# Minibinder mutants against a PcaR/PcaU/PobR family regulator

The target is a beta-ketoadipate pathway transcriptional regulator of the PcaR/PcaU/PobR family.

Target sequence: MSEKSKKQHTEQGVEPAAPAVSASGEVGPLKRDLVAGLEKGLQVIEAFDQERSRLTISEVAQRANLTRAAARRYLLTLTHLGYVRHEQKVFSLTPKVLRLGQSYLHSARLPRIVQPMLYRLAYSLEEAASAGVLDHDDLVCVAAVSAGRVVSSTLQPGTRVPAFCTANGRVLLASLPQQQVEEMLARLPLEPITEHTIVSKERLLLEIARTRAQGYAVVDQELELGLRTIAVPLKNFRGLTVAAMNVSVHAARIPVEDIVERCLPALLKAQVELSALL

Starting binder: MTDEELDELDEELADLFQEILAELVRLQREHPDDFTIAEMFDAALALYSRFAKAVFERFQRRRRR

Predicted structure:
């Protein structure tokens, strides 16, 4: 199941079939959530490639594993929608198909967009800077710059750590609906990683609520002793949080009460500048 | 150039890169099917990234002196 349940346009007062369909044997919500027409329409689009950019109905049918009649209906639908062009007896894709991947390309470009700003933060603050995204329950680091004062394996691109105990993770959790966060914390094994790790569900919810209200998070040595971090959300032009960006300092050099005054102004300036690009 | 003059130039160039990139994003939103604009953004972003890295590396060398 790729997504949580969503309301389909074609709800005609018919509820999903009950799980115990005894005679025919189909059980579960997954099959009812699949739209065969969408699946087949995408298979028709995928029948075209660089070597075979112009196809007849019969050629599409063969490549998409459809009958000729079915392939015809999908091709005419895609032509009506502007994804396919019909000339004489052949069909070809239009540039409109490139829109299908645009939001993924923006997501894949996130490390590229934030990397220059991480260099600028690391230069101006003389501290490590990183950016991360939420993947299920984990914070995944997607970009980082070290200024040589803090060395941690958790600040490497591709590293995964529990979101609940990181500044970037708390910022990302704060961007989710409250009920979703409560459900996540209820099911997670909240284990201490250091003596400072907050593992009380009630305290974590308070910290996440504080993060949501103030627009930043400070996490003090909860993932790693000596690691003190402050993070802000990165929002796209629609105001949706798509990542978090932090600055990490060594706890022995920068007192926890000083990190906001020292680091937050630069983080907020970078946040505004990045919002124009995301 | 003095270190101070270089730092000021670095800030001016970073601001210009930001302005160029922000304008290209605006144009992408207005013309989502025009992939020349997307290619220009990719090129400008690659150049900005190289610039920002070079500035950071110069700062690191300066700190080691």
């Amino acid at each position: 199941m790729s997504e949580k349940s969503k309301k389909q346009h074609t709800e005609q007062g018919v509820e999903p079939a009950a799980p115990a369909v005894s005679a025919s044997g189909e059980v579960g919500p997954l099959k009812r959530d699949l739209v065969a027409g969408l699946e087949k329409g995408l298979q028709v689009i995928e029948a075209f490639d660089q070597e075979r950019s112009r196809l007849t109905i019969s050629e599409v049918a063969q490549r998409a594993n459809l009958t000729r009649a079915a392939a015809r209906r999908y091709l005419l639908t895609l032509t009506h929608l502007g994804y396919v062009r019909h000339e004489q007896k052949v069909f070809s894709l239009t540039p409109k198909v490139l829109r299908l991947g645009q939001s993924y390309l923006h997501s894949a470009r996130l490390p590229r967009i934030v990397q220059p700003m991480l260099y600028r933060l690391a230069y101006s603050l003389e501290e490590a800077a990183s950016a991360g995204v939420l993947d299920h329950d984990d914070l995944v680091c997607v970009a980082a710059v070290s200024a040589g004062r803090v060395v941690s394996s958790t600040l490497q691109p591709g590293t995964r750590v529990p979101a609940f105990c990181t500044a970037n993770g708390r910022v990302l959790l704060a961007s989710l609906p409250q009920q979703q966060v409560e459900e996540m914390l209820a099911r997670l094994p909240l284990e201490p990683i250091t003596e400072h790790t907050i593992v009380s569900k009630e305290r974590l919810l308070l910290e996440i609520a504080r993060t949501r209200a103030q627009g930043y998070a400070v996490v003090d040595q909860e993932l790693e002793l000596g690691l003190r971090t402050i993070a802000v959300p990165l929002k796209n032009f629609r105001g949706l949080t798509v990542a978090a960006m932090n600055v990490s300092v060594h706890a022995a050099r920068i007192p926890v009460e000083d990190i906001v005054e020292r680091c937050l102004p630069a983080l907020l300036k970078a946040q505004v500048e990045l919002s124009a690009l995301l | 150039m003095t270190d101070e003059e270089l730092d000021e130039l670095d800030e001016e160039l970073a601001d210009l890169f930001q302005e160029i990139l922000a304008e290209l994003v605006r144009l992408q939103r207005e013309h989502p099917d025009d992939f020349t604009i997307a290619e220009m953004f990719d090129a400008a972003l690659a150049l900005y990234s190289r610039f920002a890295k070079a500035v950071f590396e110069r700062f690191q060398r300066r700190r080691r002196r």

All structures here are computed, and every effect on binding is a prediction that no experiment has checked.

1. The first mutant combines F56Q and Q60F in the binder's second helix. Phe56 rests against the target's Tyr119, Ala122, Tyr123 and Val145, while Gln60 only grazes target Ala147. The mutant is predicted to bind much more weakly than the start, and no reliable complex emerges. Polar glutamine probably suits that hydrophobic patch poorly, though the two changes cannot be separated.

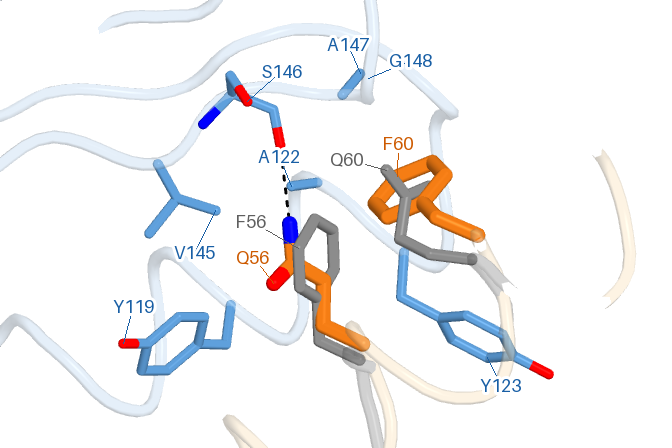
F56Q and Q60F near target Tyr119, Tyr123, Val145 and Ala147, with old side chains gray, new ones orange and target residues blue. These views use one predicted model apiece and draw its polar contacts as dashes; some don't hold up in repeat predictions, and the text doesn't count them.

2. A52P changes a second-helix alanine that touches target Pro116 and Tyr119. The predicted effect is strongly negative. The binder has no dependable placement, likely because proline breaks the backbone hydrogen bonding of this helix.

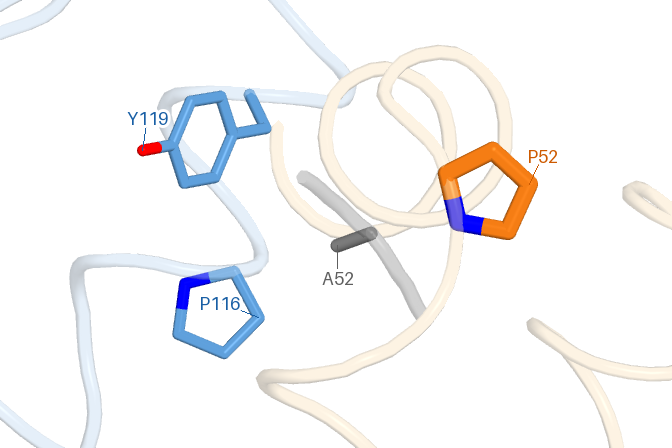
A52P, overlaid on the earlier pose, beside target Pro116 and Tyr119.

3. A52L puts a larger side chain at the same spot, against target Pro116 and Tyr119. Predicted binding is essentially unchanged, and alanine stays. Leucine keeps both contacts, but binder Tyr48 loses its hydrogen bond to target Arg120, and binder Phe56 its contact with target Tyr123. Any benefit from the bulk may be offset by disturbing these neighbors.

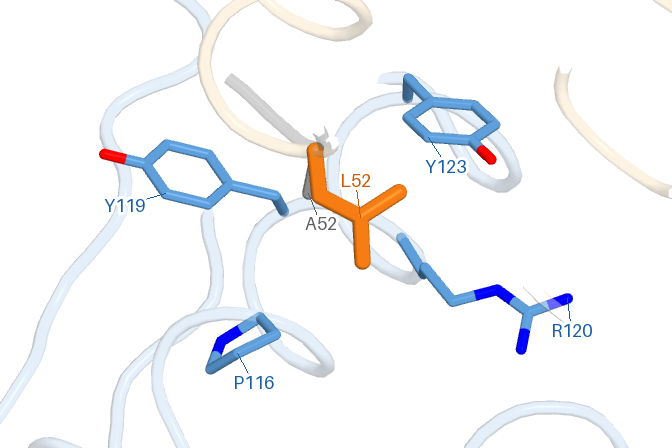
A52L among target Pro116, Tyr119, Arg120 and Tyr123.

4. F41Y adds a hydroxyl to a second-helix ring that lies against target Arg109 and Ile113. This mutant is predicted to bind more weakly. Tyrosine only brushes target Ile113 and Leu277, and binder Leu21 loses contact with that leucine. The polar tip seems to unsettle a hydrophobic cluster.

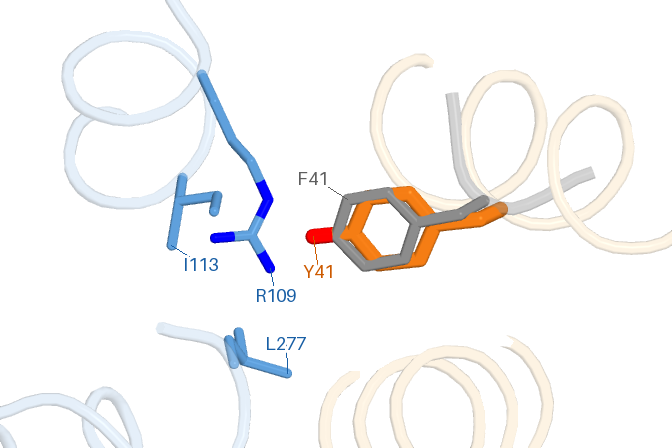
F41Y near target Arg109, Ile113 and Leu277.

5. F56M replaces the ring that meets target Tyr119, Ala122, Tyr123 and Val145. The predicted effect is negative. Methionine reaches all of these and target Ala147 too, so lost partners do not explain the result. A rigid aromatic ring may fill the patch better than a flexible chain.

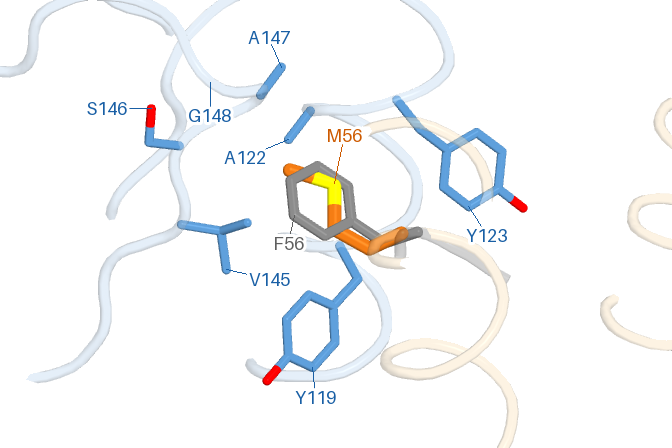
F56M with target Tyr119, Ala122, Tyr123, Val145 and Ala147.

6. F59W enlarges a ring late in the second helix, where it touches target Tyr123 and Glu126. The change is predicted to make little difference and is not kept. Tryptophan retains those partners and adds target Ala147, suggesting that there is room here but little reward for filling it.

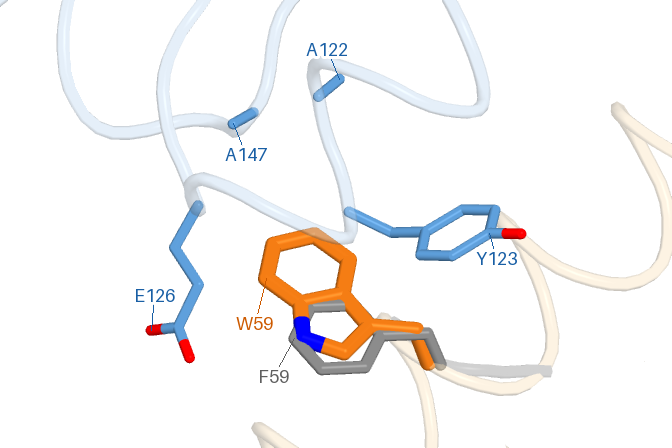
F59W beside target Tyr123, Glu126 and Ala147.

7. L45K changes a second-helix leucine nestled against target Arg112 and Ile113. The prediction is for much weaker binding, with no trustworthy pose. Lysine would bring a positive charge next to the arginine and make a poor partner for the isoleucine, which probably accounts for the loss.

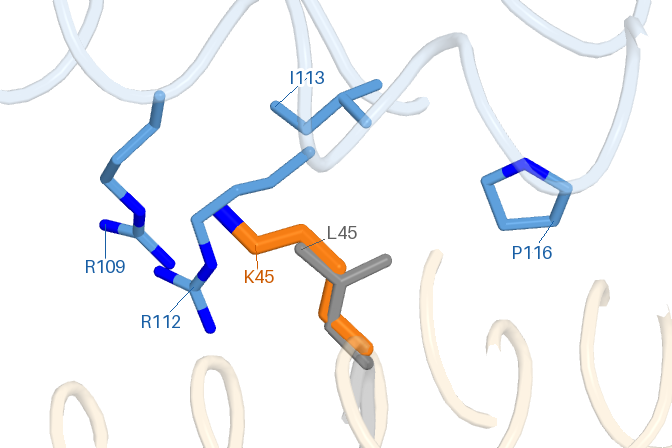
L45K, overlaid on the earlier pose, near target Arg112 and Ile113.

8. This mutant pairs R29M with A52L. First-helix Arg29 leans on target Phe237 and hydrogen-bonds to the backbone of target Leu278, while Ala52 touches target Pro116 and Tyr119. Together the changes have a negative predicted effect. Met29 keeps the Phe237 contact but not the hydrogen bond, Leu52 holds only Pro116, and binder Tyr48 again loses its bond to target Arg120. Since A52L alone is neutral, the cost probably comes from R29M or from the combination.

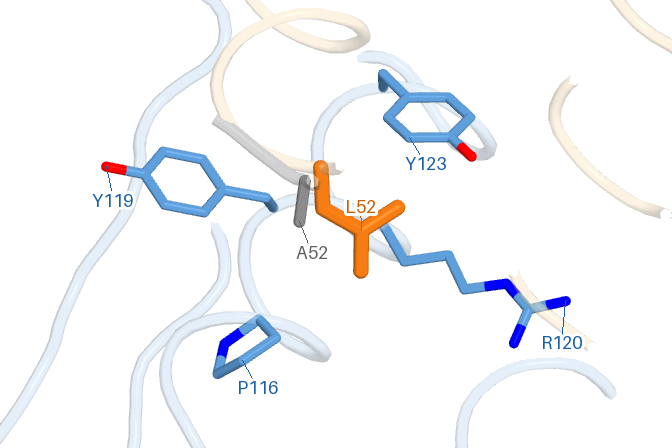
A52L with target Pro116, Tyr119, Arg120 and Tyr123.

9. F35M and D42Y both fall in the second helix. Phe35 has no lasting contact with the target, whereas Asp42 forms a salt bridge with target Arg112. The mutant is predicted to bind far more weakly, and its placement is uncertain. Losing the charge pair is a plausible cause, but F35M could also disturb the binder's own fold.

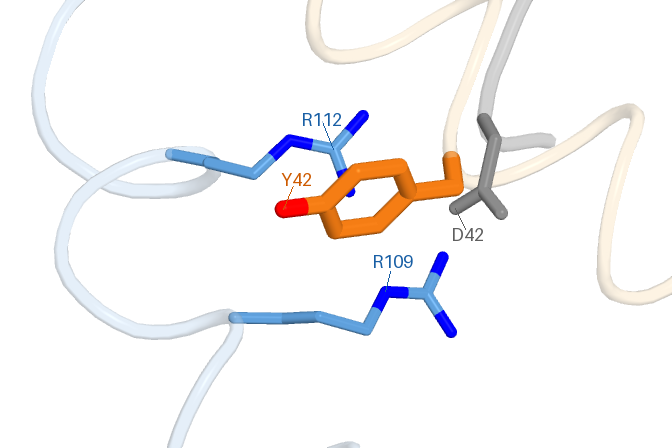
D42Y, overlaid on the earlier pose, near target Arg109 and Arg112.

10. A52Y comes with R63D. Ala52 sits on target Pro116 and Tyr119; Arg63, near the binder's end, hydrogen-bonds to the backbone of target Ala147 and lies close to the positive target Arg149. The predicted effect is large and negative. Tyr52 keeps alanine's partners and bonds to target Arg120, which loses its contact with binder Ala14 and its bond to binder Tyr48. Asp63 gives up the backbone bond and sits near the negative target Glu126. Crowding and repulsion may both contribute.

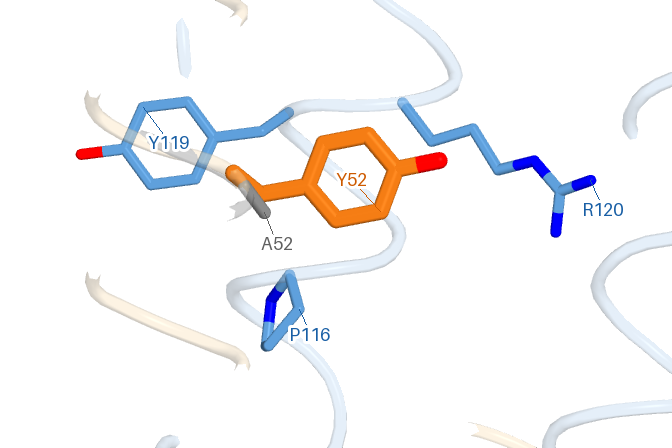
A52Y beside target Pro116, Tyr119 and Arg120.

11. V25A trims a first-helix valine that rests on target Leu277. The mutant is predicted to bind more tightly and becomes the best design so far. Alanine only skims target Ala276 and Leu277, while binder Arg29 gains a hydrogen bond to the Ala276 backbone. The smaller side chain may let the first helix settle better against the end of the target's last helix.

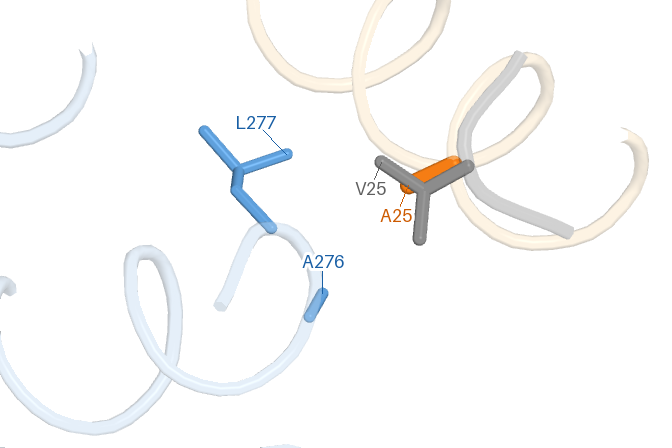
V25A next to target Ala276 and Leu277.

12. F59L, made with Ala25 in place, removes a ring that now contacts just target Tyr123. Predicted binding stays about level, so the change is dropped. Leucine keeps that contact, and binder Arg63 comes to rest against target Glu126. Position 59 apparently does not need to be aromatic.

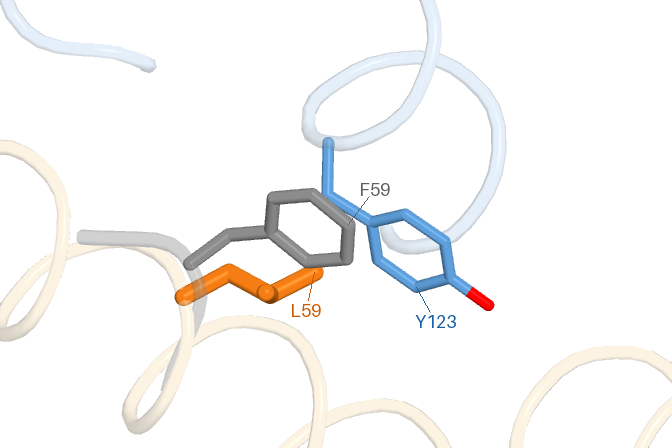
F59L against target Tyr123.

13. D33G and F59H alter a loop aspartate with no persistent target contact and the ring that touches target Tyr123. The predicted effect is positive, and both changes join V25A in the best design so far. Gly33 makes no steady contact either, and His59 stays on Tyr123. Binder Gln60 gains a hydrogen bond to the backbone of target Ala147, and binder Arg63 meets target Glu126. Glycine may ease the turn between the helices, or histidine may suit this partly polar edge; neither is tested alone.

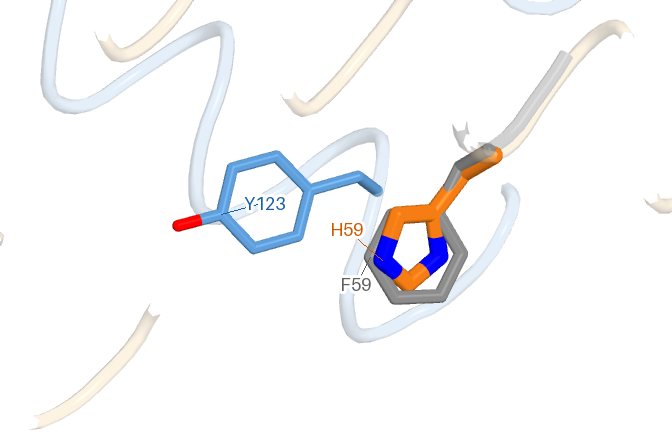
F59H against target Tyr123.

14. Y48I replaces a second-helix tyrosine that lies on target Pro116 and Arg120 and hydrogen-bonds to the arginine. This mutant is predicted to bind much more weakly than the best design so far, and yields no convincing complex. A52L loses the same bond at no clear cost, so the missing reach and flat face of the ring probably matter here.

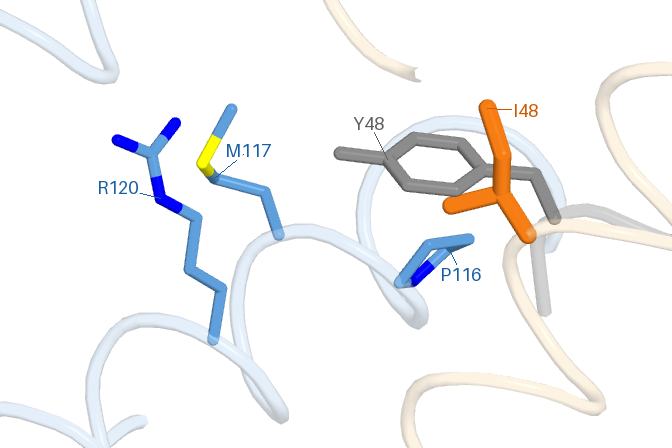
Y48I near target Pro116, Met117 and Arg120.

15. E11I and Q18R change the first helix. Glu11 forms a salt bridge with target Arg120, while Gln18 touches target Glu273 and hydrogen-bonds to its backbone. The predicted effect is strongly negative. Ile11 makes no sustained contact, and Arg18 still touches Glu273 but without the bond. Binder Ala14 loses contact with Arg120, and binder Asp15 loses its salt bridge there, though it also escapes the like charge of Glu273. The pair seems to undo the polar network anchoring this helix.

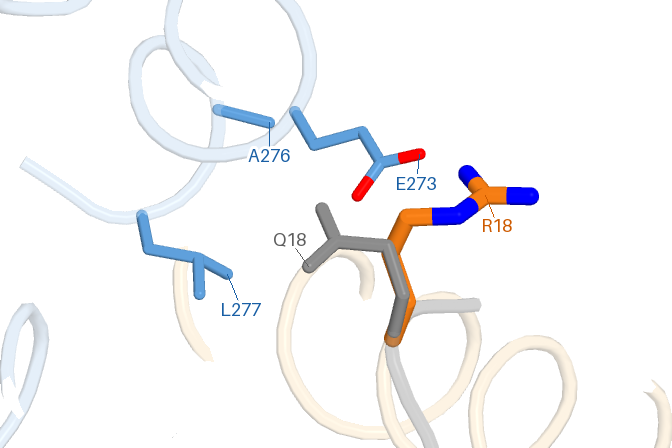
Q18R near target Glu273, Ala276 and Leu277.

16. L45F and H59W enlarge two second-helix residues: Leu45 on target Arg112 and Ile113, and His59 on target Tyr123. The mutant is predicted to bind more weakly. Both keep their partners, with Phe45 adding target Pro116 and Trp59 adding target Glu126 and Ala147. However, binder Leu21 parts from target Leu277, and target Arg109 loses its bond to binder Gln28 and its contact with binder Phe41. Phe45 may wedge that region open, although giving up His59 could also contribute.

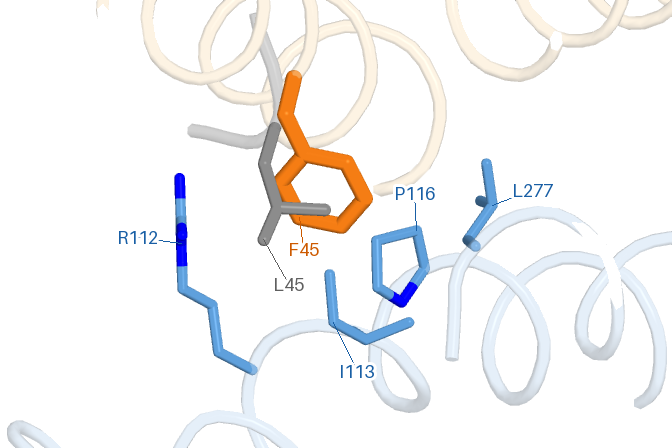
L45F among target Arg112, Ile113, Pro116 and Leu277.

The best design overall is mutant 13, carrying V25A, D33G and F59H. It is predicted to bind much more tightly than the start, with a confidently modeled interface.

Final binder: MTDEELDELDEELADLFQEILAELARLQREHPGDFTIAEMFDAALALYSRFAKAVFERHQRRRRR

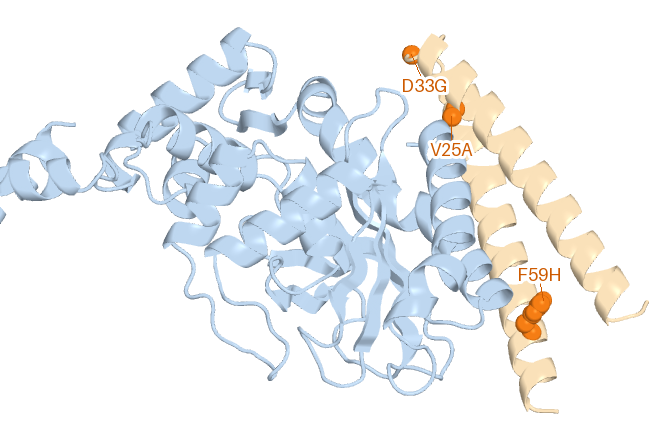
The final complex, with the target pale blue, the binder pale orange and the changed side chains as orange spheres.

For this target, the predictions favor a second helix that lays Phe41 and Leu45 against target Ile113, Tyr48 against target Pro116, and Phe56 on the patch around target Tyr119 and Tyr123. Position 52 needs no more than alanine, and position 59 accepts varied side chains, with histidine in the best design. On the first helix, they favor Leu21 and a small residue at 25 near target Leu277.

Around this core, the favored design sets acidic Glu11 and Asp15 against target Arg120, and Asp42 against target Arg112. Its Gln18, Arg29, Gln60 and Arg63 hydrogen-bond to the target's backbone. Support for these polar positions comes from modeled contacts and paired changes, so it is less direct. The predictions argue against proline at 52, lysine at 45, a hydroxyl at 41, and replacing the rings at 48 or 56. Added bulk brings no predicted gain, even when it reaches more of the target.